Antibody Fv designs against a bacterial divalent cation tolerance protein

Target, divalent cation tolerance protein: MRTAGLETAAEYCVVIVTTATEAEALSLADHLVAEHLAACVQILPIQSIYRWQGAVHRDPEWQLLIKTPIALFEPVRDRLLALHSYEVPEIIALPIIAGSPAYLNWIKEQTHKPSRG

Starting Fv, numbered sequentially along each chain: VH: EVQLQESGPSLVKPSQTLSLTCSVTGDSVTSDYWSWIRKFPGNKLEYMGYILSSGLIYYHPSLKSRISITRDTSKNQYYLQLNSVTTEDTATYYCASFPGDVWGAGTTVTVSS VL: DIVLTQSPATLSVTPGDSVSLSCRASQSVGAFLHWYQQKSHESPRLLIKYAKFSESGIPSRFSGSGSGTDFTLSINSVETEDFGMYFCQQSLKYPATFGGGTKLEIK

Predicted structure:
Amino acid sequence: MRTAGLETAAEYCVVIVTTATEAEALSLADHLVAEHLAACVQILPIQSIYRWQGAVHRDPEWQLLIKTPIALFEPVRDRLLALHSYEVPEIIALPIIAGSPAYLNWIKEQTHKPSRG
Amino acid sequence: EVQLQESGPSLVKPSQTLSLTCSVTGDSVTSDYWSWIRKFPGNKLEYMGYILSSGLIYYHPSLKSRISITRDTSKNQYYLQLNSVTTEDTATYYCASFPGDVWGAGTTVTVSS
Amino acid sequence: DIVLTQSPATLSVTPGDSVSLSCRASQSVGAFLHWYQQKSHESPRLLIKYAKFSESGIPSRFSGSGSGTDFTLSINSVETEDFGMYFCQQSLKYPATFGGGTKLEIK
């Protein structure tokens, strides 16, 4: 029946951002959830290796995985930029090409959505 | 569903501490985000501060030296304490969910000798 | 702090009129602009969040538009229950700030 099951345009994404401290990650996550800009934020400790200002750096950081509708990417980005301590924070969105219907609907229900009225 | 109710004195003398309680029903005080907002005479609204589920607290910069927001899970309440009040603190005080989805009824506090 | 300027301060209208309430921010707030209604003897009620998204249960005659620094709340065909105060609020930069309000009153 689904001749091309992933041809439906993605409606949801995972937004990825990193922070220098766990406290910052928790603060960002709480704000996003409180403001209904994200359904869920998962926080993982990571190691980052990158080039910055002519040098290679290795730092422990915290990565946030933010589950939200694609339509909310811009307000999510703007919230992160307003609160983030980095001058050039990593903020990217990965489309969710498939997910269980109940979970995707839950993302919709936990974030704000347009009124039809 | 979620309901918020402010309680506390309606009259406080200058230099004293204003203490208000918000009683929460229909949700746990630890399962959401909570704020205090006040409305001055002349309809000016001010966000005083809020407490996040993580326990982090944010205060309006002009108030941070004299404001305290706390919560008590056993009573399902959260509190405002504002020290060293002046007549300029006369306002209607609201507890509300952060960022502002649900509001209490408000309580008017007059600071006067 | 981001200053929100609401105009006009007072709108006197007859039920059935359509009106627009303005909110201008001193610097860009992106889409982080929300509208509240406060009727006499009531607490504020959230009408519109993120400039244009109506809360559940808000009548369709209310709509919001704008981004950045200029925002509008429109009320199509004002009803008698709509009279009261209307506030805008920005939440992009802390401290979150409110506009001074527009009073919608019967002519």
């Amino acid at each position: 029946m689904r001749t091309a099951g992933l041809e439906t345009a993605a409606e949801y994404c995972v937004v990825i951002v990193t922070t220098a401290t766990e406290a910052e990650a928790l603060s960002l996550a709480d704000h996003l959830v409180a403001e209904h800009l994200a359904a869920c934020v998962q926080i993982l400790p990571i190691q980052s290796i990158y080039r910055w200002q002519g040098a290679v750096h290795r730092d422990p950081e915290w990565q946030l995985l933010i589950k939200t509708p694609i339509a909310l990417f811009e307000p999510v980005r703007d919230r992160l930029l307003a609160l983030h301590s980095y001058e050039v924070p990593e903020i990217i969105a990965l489309p969710i090409i498939a997910g269980s219907p109940a979970y995707l609907n839950w993302i919709k229900e936990q974030t704000h959505k347009p009124s039809r009225g | 569903e979620v309901q918020l109710q402010e309680s506390g004195p309606s009259l406080v003398k200058p230099s004293q501490t204003l203490s208000l309680t918000c009683s929460v029903t229909g949700d746990s005080v630890t399962s959401d985000y909570w704020s205090w907002i006040r409305k001055f005479p002349g309809n000016k609204l001010e966000y005083m501060g809020y407490i996040l589920s993580s326990g982090l607290i944010y205060y309006h910069p002009s108030l941070k030296s004299r404001i305290s927001i706390t919560r008590d899970t056993s009573k399902n309440q959260y509190y405002l304490q504002l020290n060293s009040v002046t007549t300029e603190d006369t306002a209607t005080y609201y507890c509300a969910s952060f960022p502002g989805d649900v509001w209490g009824a408000g309580t008017t506090v007059t600071v006067s000798s | 702090d981001i200053v929100l300027t609401q105009s006009p301060a007072t709108l006197s209208v007859t039920p059935g009129d359509s009106v627009s309430l303005s909110c201008r921010a001193s610097q860009s707030v992106g889409a982080f602009l929300h509208w509240y209604q406060q009727k006499s003897h009531e607490s504020p009620r959230l009408l519109i969040k993120y400039a244009k998204f109506s809360e559940s249960g808000i009548p369709s005659r209310f709509s919001g538009s704008g981004s950045g620094t200029d925002f509008t709340l429109s009320i199509n065909s004002v009803e008698t229950e709509d009279f009261g105060m209307y506030f805008c609020q920005q939440s992009l930069k802390y401290p979150a700030t409110f506009g001074g309000g527009t009073k919608l009153e019967i002519k």

All structures and mutational effects described here were computed, and none was measured experimentally.

The first design, light-chain Phe53→Met/Tyr94→Val, underperformed the starting baseline in silico. Tyr94 in CDR-L3 had hydrogen-bonded to target Glu35 and Arg79 and lain against His31 and Leu83, whereas the short, nonpolar valine made no lasting contact. In CDR-L2, Met53 met target Leu72 instead of His112. The antibody shifted on the target, losing the hydrogen bonds from heavy-chain Tyr33 and Tyr50 to target Asp30 and His31.

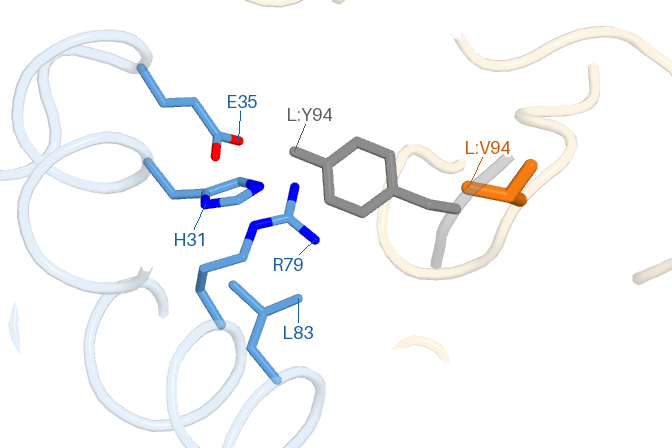
Light-chain Tyr94→Val near target His31, Glu35, Arg79 and Leu83, with the old side chain in gray, the new one in orange and target residues in blue. In every panel, a dashed line is a polar contact in that particular model; a bond that most other predictions lack is treated as absent in the text.

With light-chain Phe53→Tyr/Ser91→Asp/Leu92→Trp, predicted binding was much weaker, and no reliable complex was obtained. The backbones of Ser91 and Leu92 in CDR-L3 had hydrogen-bonded to target Arg79, with the leucine resting on Asp78 and Ala82. A new charge and a bulky indole may have disturbed this close fit, but without a structure that remained a guess.

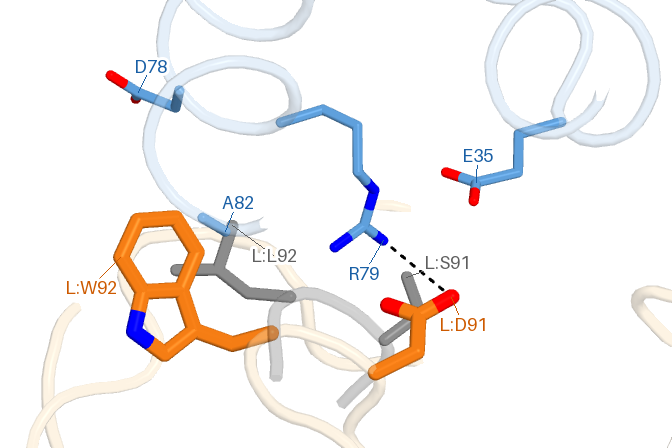
Light-chain Leu92→Trp and Ser91→Asp with target Glu35, Asp78, Arg79 and Ala82.

Light-chain Phe32→Leu/Ser54→Leu was predicted to be beneficial and became the baseline. Leu32 in CDR-L1 kept the phenylalanine's contacts with target Pro75, Asp78 and Arg79 but gave up Leu37. Neighboring light-chain Ala31 now touched target Pro75 and made a backbone hydrogen bond to Asp78, suggesting that the smaller side chain let the loop settle closer. Position 54 stayed off the target, although an indirect contribution was possible.

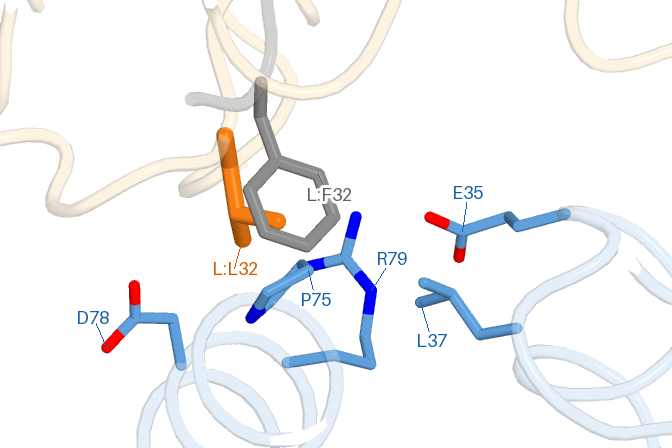
Light-chain Phe32→Leu with target Glu35, Leu37, Pro75, Asp78 and Arg79.

Computed binding went down with heavy-chain Val102→Leu and light-chain Phe53→Asp/Ser56→Thr. In the new baseline, Phe53 lay on target Ala71 and Leu72, a nonpolar patch poorly suited to a carboxylate, and aspartate only grazed Leu72. Light-chain Ala31 also lost its hold on target Pro75 and Asp78. The other two positions were peripheral before and after, making Asp53 the likeliest cause.

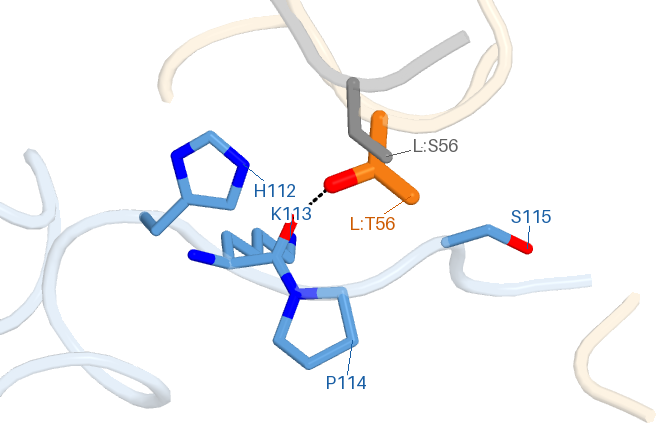
Light-chain Ser56→Thr with target His112, Lys113, Pro114 and Ser115.

Heavy-chain Tyr58→His with light-chain Tyr94→Phe was predicted to be neutral, so the baseline stayed. His58 in CDR-H2 lost the tyrosine's hydrogen bond to target Ser27 and only brushed His31. Tyr94, already without its original hydrogen bonds, had still touched target His31 and Arg79, while Phe94 made no persistent contact. These contacts were apparently dispensable by this stage.

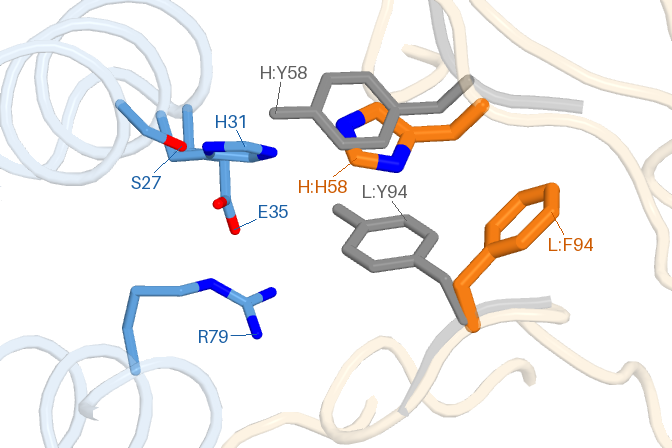
Light-chain Tyr94→Phe and heavy-chain Tyr58→His with target Ser27, His31, Glu35 and Arg79.

For heavy-chain Ser97→Tyr with light-chain Phe53→Tyr, the predicted effect was negative. Tyr97 in CDR-H3 reached target Lys113, which serine had not, and Tyr53 hydrogen-bonded to the backbone of target Ala71 while leaving Leu72. However, the binding orientation changed, and heavy-chain Tyr50, Leu52 and Ser54 lost interactions with target Asp30 and His31. The local gains seemed to come at the expense of the overall fit.

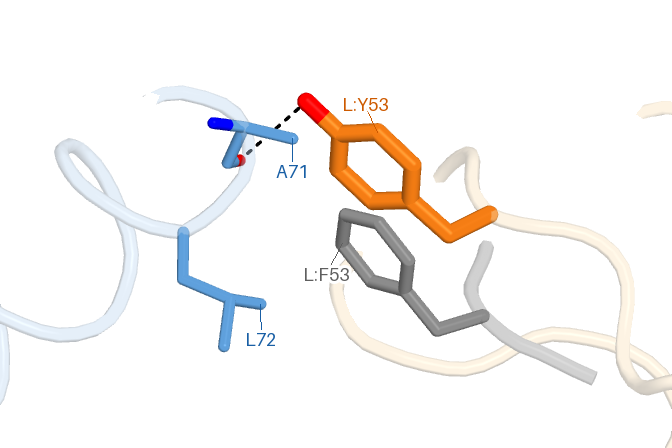
Light-chain Phe53→Tyr with target Ala71 and Leu72.

Heavy-chain Tyr58→Leu with light-chain Tyr50→Val underperformed the baseline by a wide margin in silico. Tyr50 in CDR-L2 had spanned target Leu37 and Pro75 and hydrogen-bonded to the backbone of Glu35. Valine, short and lacking a hydroxyl, kept only Pro75. Leu58 lost the bond to target Ser27 and skimmed His31, much as histidine had in a neutral design, which pointed to Val50 as the main problem.

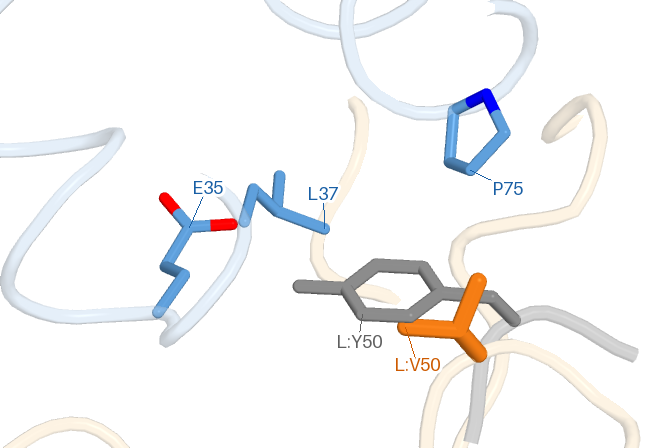
Light-chain Tyr50→Val with target Glu35, Leu37 and Pro75.

The design carrying heavy-chain Tyr50→Asn/Asp101→Ser and light-chain Ser91→Ile had weaker predicted binding. Asn50 in CDR-H2 no longer reached target His31, and Ser101 in CDR-H3 exchanged a hydrogen bond to target His36 for contact with Pro114. Ile91 kept the backbone bond to target Arg79 but could not replace the one made by the serine hydroxyl. Each mutation removed a polar interaction, so none could be singled out.

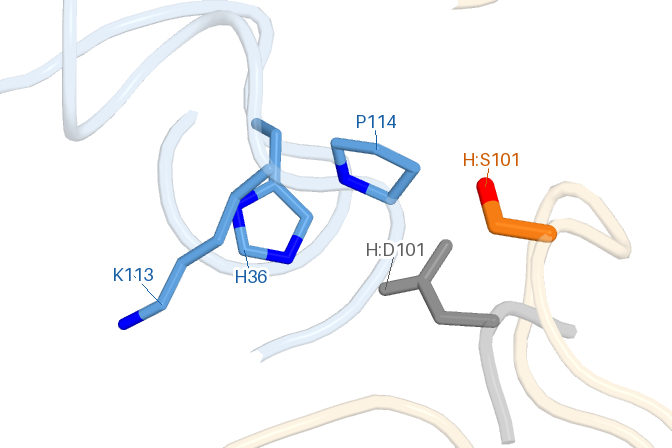
Heavy-chain Asp101→Ser with target His36, Lys113 and Pro114.

Heavy-chain Ser53→Thr/Phe98→Met was predicted to be deleterious. Position 53 in CDR-H2 was only marginally in touch with target Asp30 as either residue. Phe98 in CDR-H3 had sat firmly on target Ala34 and Glu35, which methionine only skimmed, and heavy-chain Asp101 lost its bond to target His36. A flat, rigid ring probably covered this helical surface better than a flexible chain.

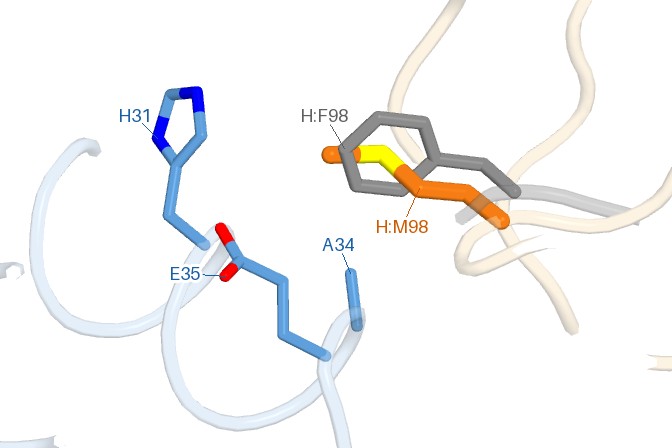
Heavy-chain Phe98→Met with target His31, Ala34 and Glu35.

Computed binding fell sharply with heavy-chain Tyr50→Phe and light-chain Tyr50→Asn, and the Fv could not be placed reliably on the target. The heavy-chain mutation removed the hydroxyl that had bonded to target His31, and the light-chain one removed the ring covering target Leu37 and Pro75. The second loss echoed the valine design, though the two effects could not be separated.

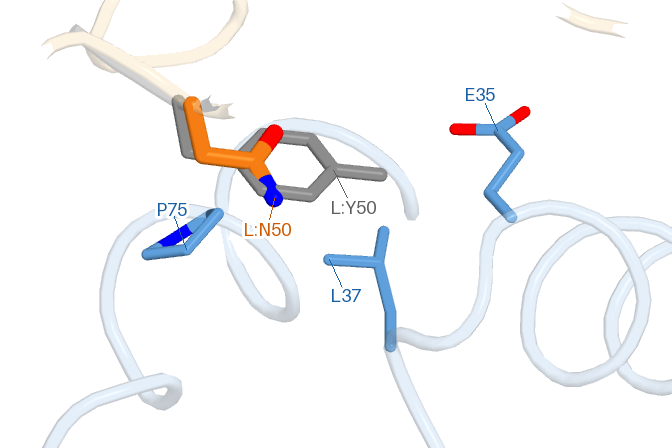
Light-chain Tyr50→Asn with target Glu35, Leu37 and Pro75.

Heavy-chain Tyr33→Trp/Leu52→Thr/Leu56→Gly outperformed the baseline in silico and replaced it. Tyr33 in CDR-H1 had been touching only target Ala34, whereas the larger indole covered Asp30, His31 and Ala34. In CDR-H2, Thr52 gave up the leucine's contact with target Asp30, and position 56 stayed clear of the target. Hydrogen bonds from heavy-chain Tyr50, Ser54 and Tyr58 disappeared, so broader packing plausibly outweighed them, perhaps helped by the smaller neighbors making room.

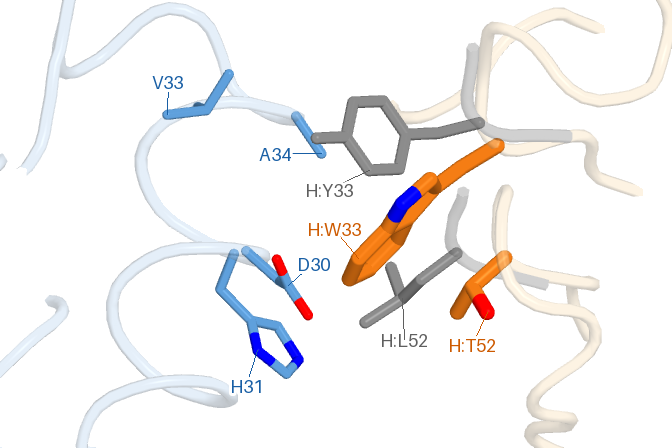
Heavy-chain Tyr33→Trp and Leu52→Thr with target Asp30, His31, Val33 and Ala34.

The predicted effect of light-chain Leu32→Arg/Phe53→Trp/Ser91→Asp was strongly negative, with no dependable model of the complex. Arginine put a positive charge where leucine had lain against target Pro75, Asp78 and Arg79, and tryptophan enlarged the ring facing target Ala71 and Leu72. Asp91 had now appeared in two such designs. Although aspartate might seem a natural partner for target Arg79, nearby Glu35 could have repelled it.

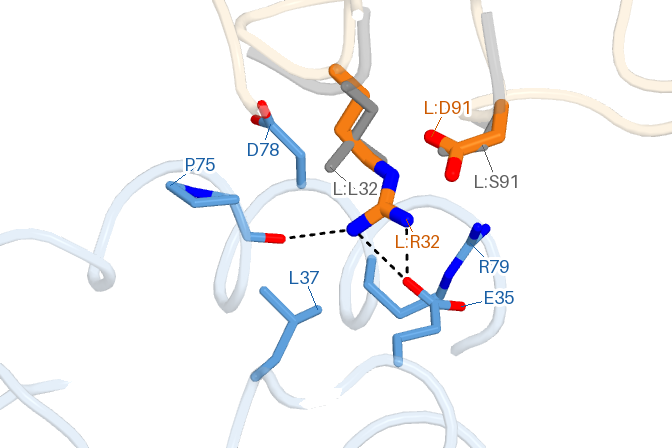
Light-chain Leu32→Arg and Ser91→Asp with target Glu35, Leu37, Pro75, Asp78 and Arg79.

Heavy-chain Trp33→Tyr with light-chain Leu32→Phe, restoring two starting residues, gave much weaker predicted binding. Tyr33 held target His31 and Ala34 but not Asp30. Phe32 regained target Leu37, while heavy-chain Phe98 lost target Ala34. The contact changes looked modest for so large a drop, but the result supported the value of Trp33 and Leu32 as a pair.

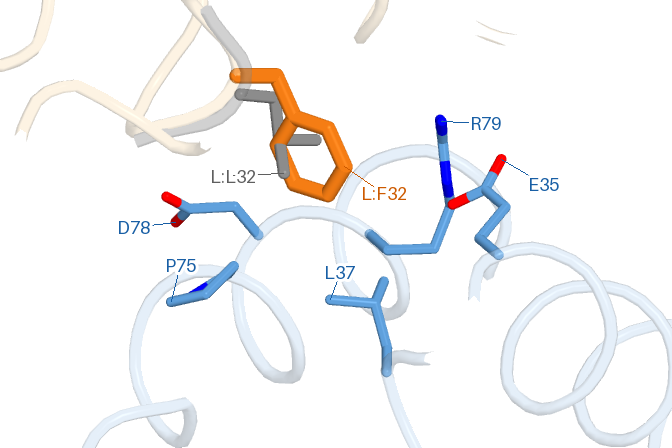
Light-chain Leu32→Phe with target Glu35, Leu37, Pro75, Asp78 and Arg79.

Heavy-chain Ser97→Asp/Asp101→Glu with light-chain Leu32→Phe underperformed in silico. Asp97 formed a salt bridge with target Lys113 where serine had made no contact, and Glu101 leaned on the same lysine instead of grazing His36 and Arg116. Phe32 again added target Leu37, and heavy-chain Phe98 again lost target Ala34. The repetition suggested that a ring at light-chain position 32 altered how CDR-H3 sat, at a cost the salt bridge did not repay.

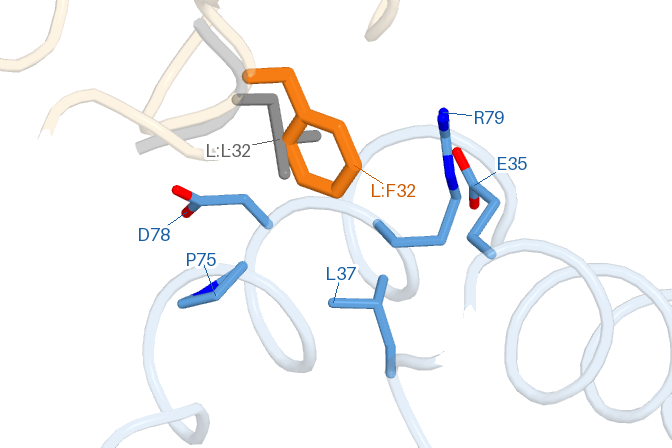
Light-chain Leu32→Phe among target Glu35, Leu37, Pro75, Asp78 and Arg79.

Computed binding was essentially unchanged by heavy-chain Asp32→Gln/Trp34→Glu, and the baseline was kept. Neither CDR-H1 residue had engaged the target, and afterward only Gln32 brushed target His36. The tryptophan at this position normally points into the antibody core, so a glutamate could harm folding even with a neutral prediction at the interface.

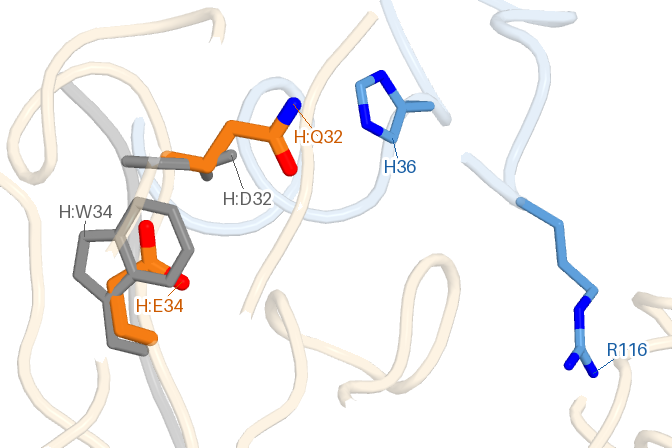
Heavy-chain Asp32→Gln and Trp34→Glu with target His36 and Arg116.

Predicted binding was stronger with heavy-chain Gly100→Leu and light-chain Ala31→Thr, which were carried into the baseline. Thr31 gave up the alanine's contact with target Pro75 but kept the backbone bond to Asp78 and added another through its hydroxyl, a good donor for a carboxylate. Position 100 did not touch the target as either residue, although leucine may have shaped CDR-H3. Heavy-chain Pro99 gained contact with target Glu35 and light-chain Tyr50 bonded to its side chain, while light-chain Leu92 lost its backbone bond to target Arg79.

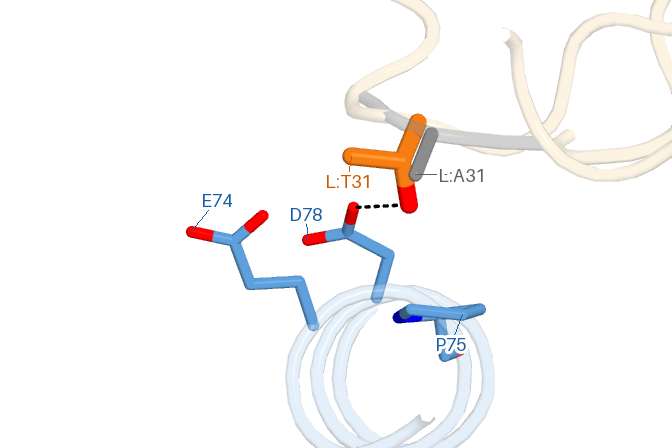
Light-chain Ala31→Thr with target Glu74, Pro75 and Asp78.

Heavy-chain Ser31→Gly with light-chain Tyr94→Leu performed about as well as the baseline in silico and was not adopted. Neither position made a sustained contact before or after mutation. Tyr94, well connected in the starting complex, had by now disengaged from the target, which probably explained the tolerance.

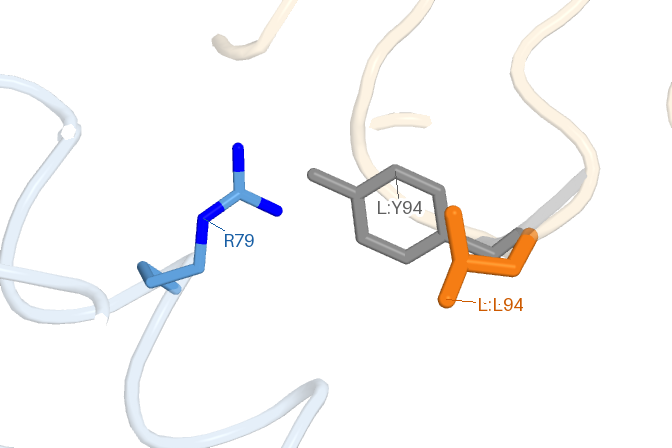
Light-chain Tyr94→Leu with target Arg79.

Light-chain Tyr50→Arg/Tyr94→Pro was predicted to be highly deleterious. Arg50 still touched target Leu37 and Pro75, but it bonded to the backbone of Glu35 and His36 instead of bonding to and lying against the Glu35 side chain. Pro94, like the tyrosine, made no contact, yet it may have distorted CDR-L3, since light-chain Ser91 lost its side-chain bond to target Arg79. New heavy-chain salt bridges to target Arg116 did not compensate.

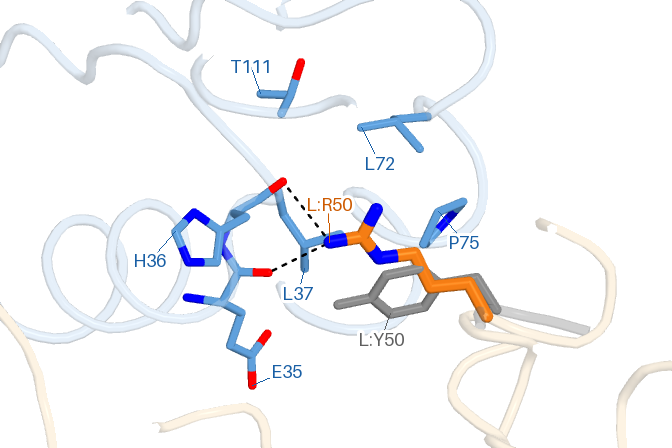
Light-chain Tyr50→Arg with target Glu35, His36, Leu37, Leu72, Pro75 and Thr111.

The best design combined heavy-chain Tyr33→Trp/Leu52→Thr/Leu56→Gly/Gly100→Leu with light-chain Ala31→Thr/Phe32→Leu/Ser54→Leu. Its interface was modelled with confidence, and its predicted binding was far stronger than that of the starting Fv.

Best design: VH: EVQLQESGPSLVKPSQTLSLTCSVTGDSVTSDWWSWIRKFPGNKLEYMGYITSSGGIYYHPSLKSRISITRDTSKNQYYLQLNSVTTEDTATYYCASFPLDVWGAGTTVTVSS VL: DIVLTQSPATLSVTPGDSVSLSCRASQSVGTLLHWYQQKSHESPRLLIKYAKFLESGIPSRFSGSGSGTDFTLSINSVETEDFGMYFCQQSLKYPATFGGGTKLEIK

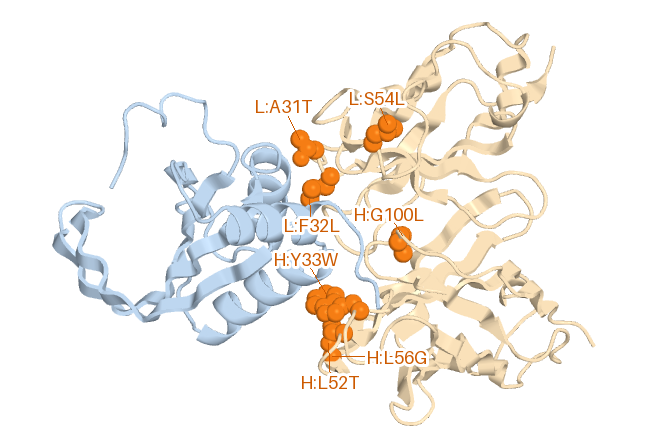
The whole final complex, with the target in pale blue, the antibody in pale orange and side chains differing from the start as orange spheres.

Overall, the predictions favored broad aromatic side chains on the target helix bearing Asp30, His31, Ala34 and Glu35, supplied by heavy-chain Trp33 and Phe98 with support from Pro99. Around target Pro75, Asp78, Arg79 and Ala82, they favored compact light-chain residues: leucines at 32 and 92 for packing, and the small hydroxyl side chains of Thr31 and Ser91 for hydrogen bonds to Asp78 and Arg79. Light-chain Tyr50 joined these two regions with a ring and a hydroxyl, and every design replacing it fared far worse in silico. Light-chain Phe53 suited target Ala71 and Leu72, with no tested alternative appearing in an improved design, and framework Lys49 bonded to the backbone of target His112.

Because mutations always came in groups, these preferences were inferences. The predictions argued against losing light-chain Tyr50, placing aspartate at light-chain 53 or 91, or putting phenylalanine or arginine at light-chain 32. Heavy-chain 58 and light-chain 94 tolerated some substitutions once the interface had rearranged. New contacts with target Lys113 and Arg116 did not rescue any design, and the predictions favored preserving the fit on the helices over reaching for those charges.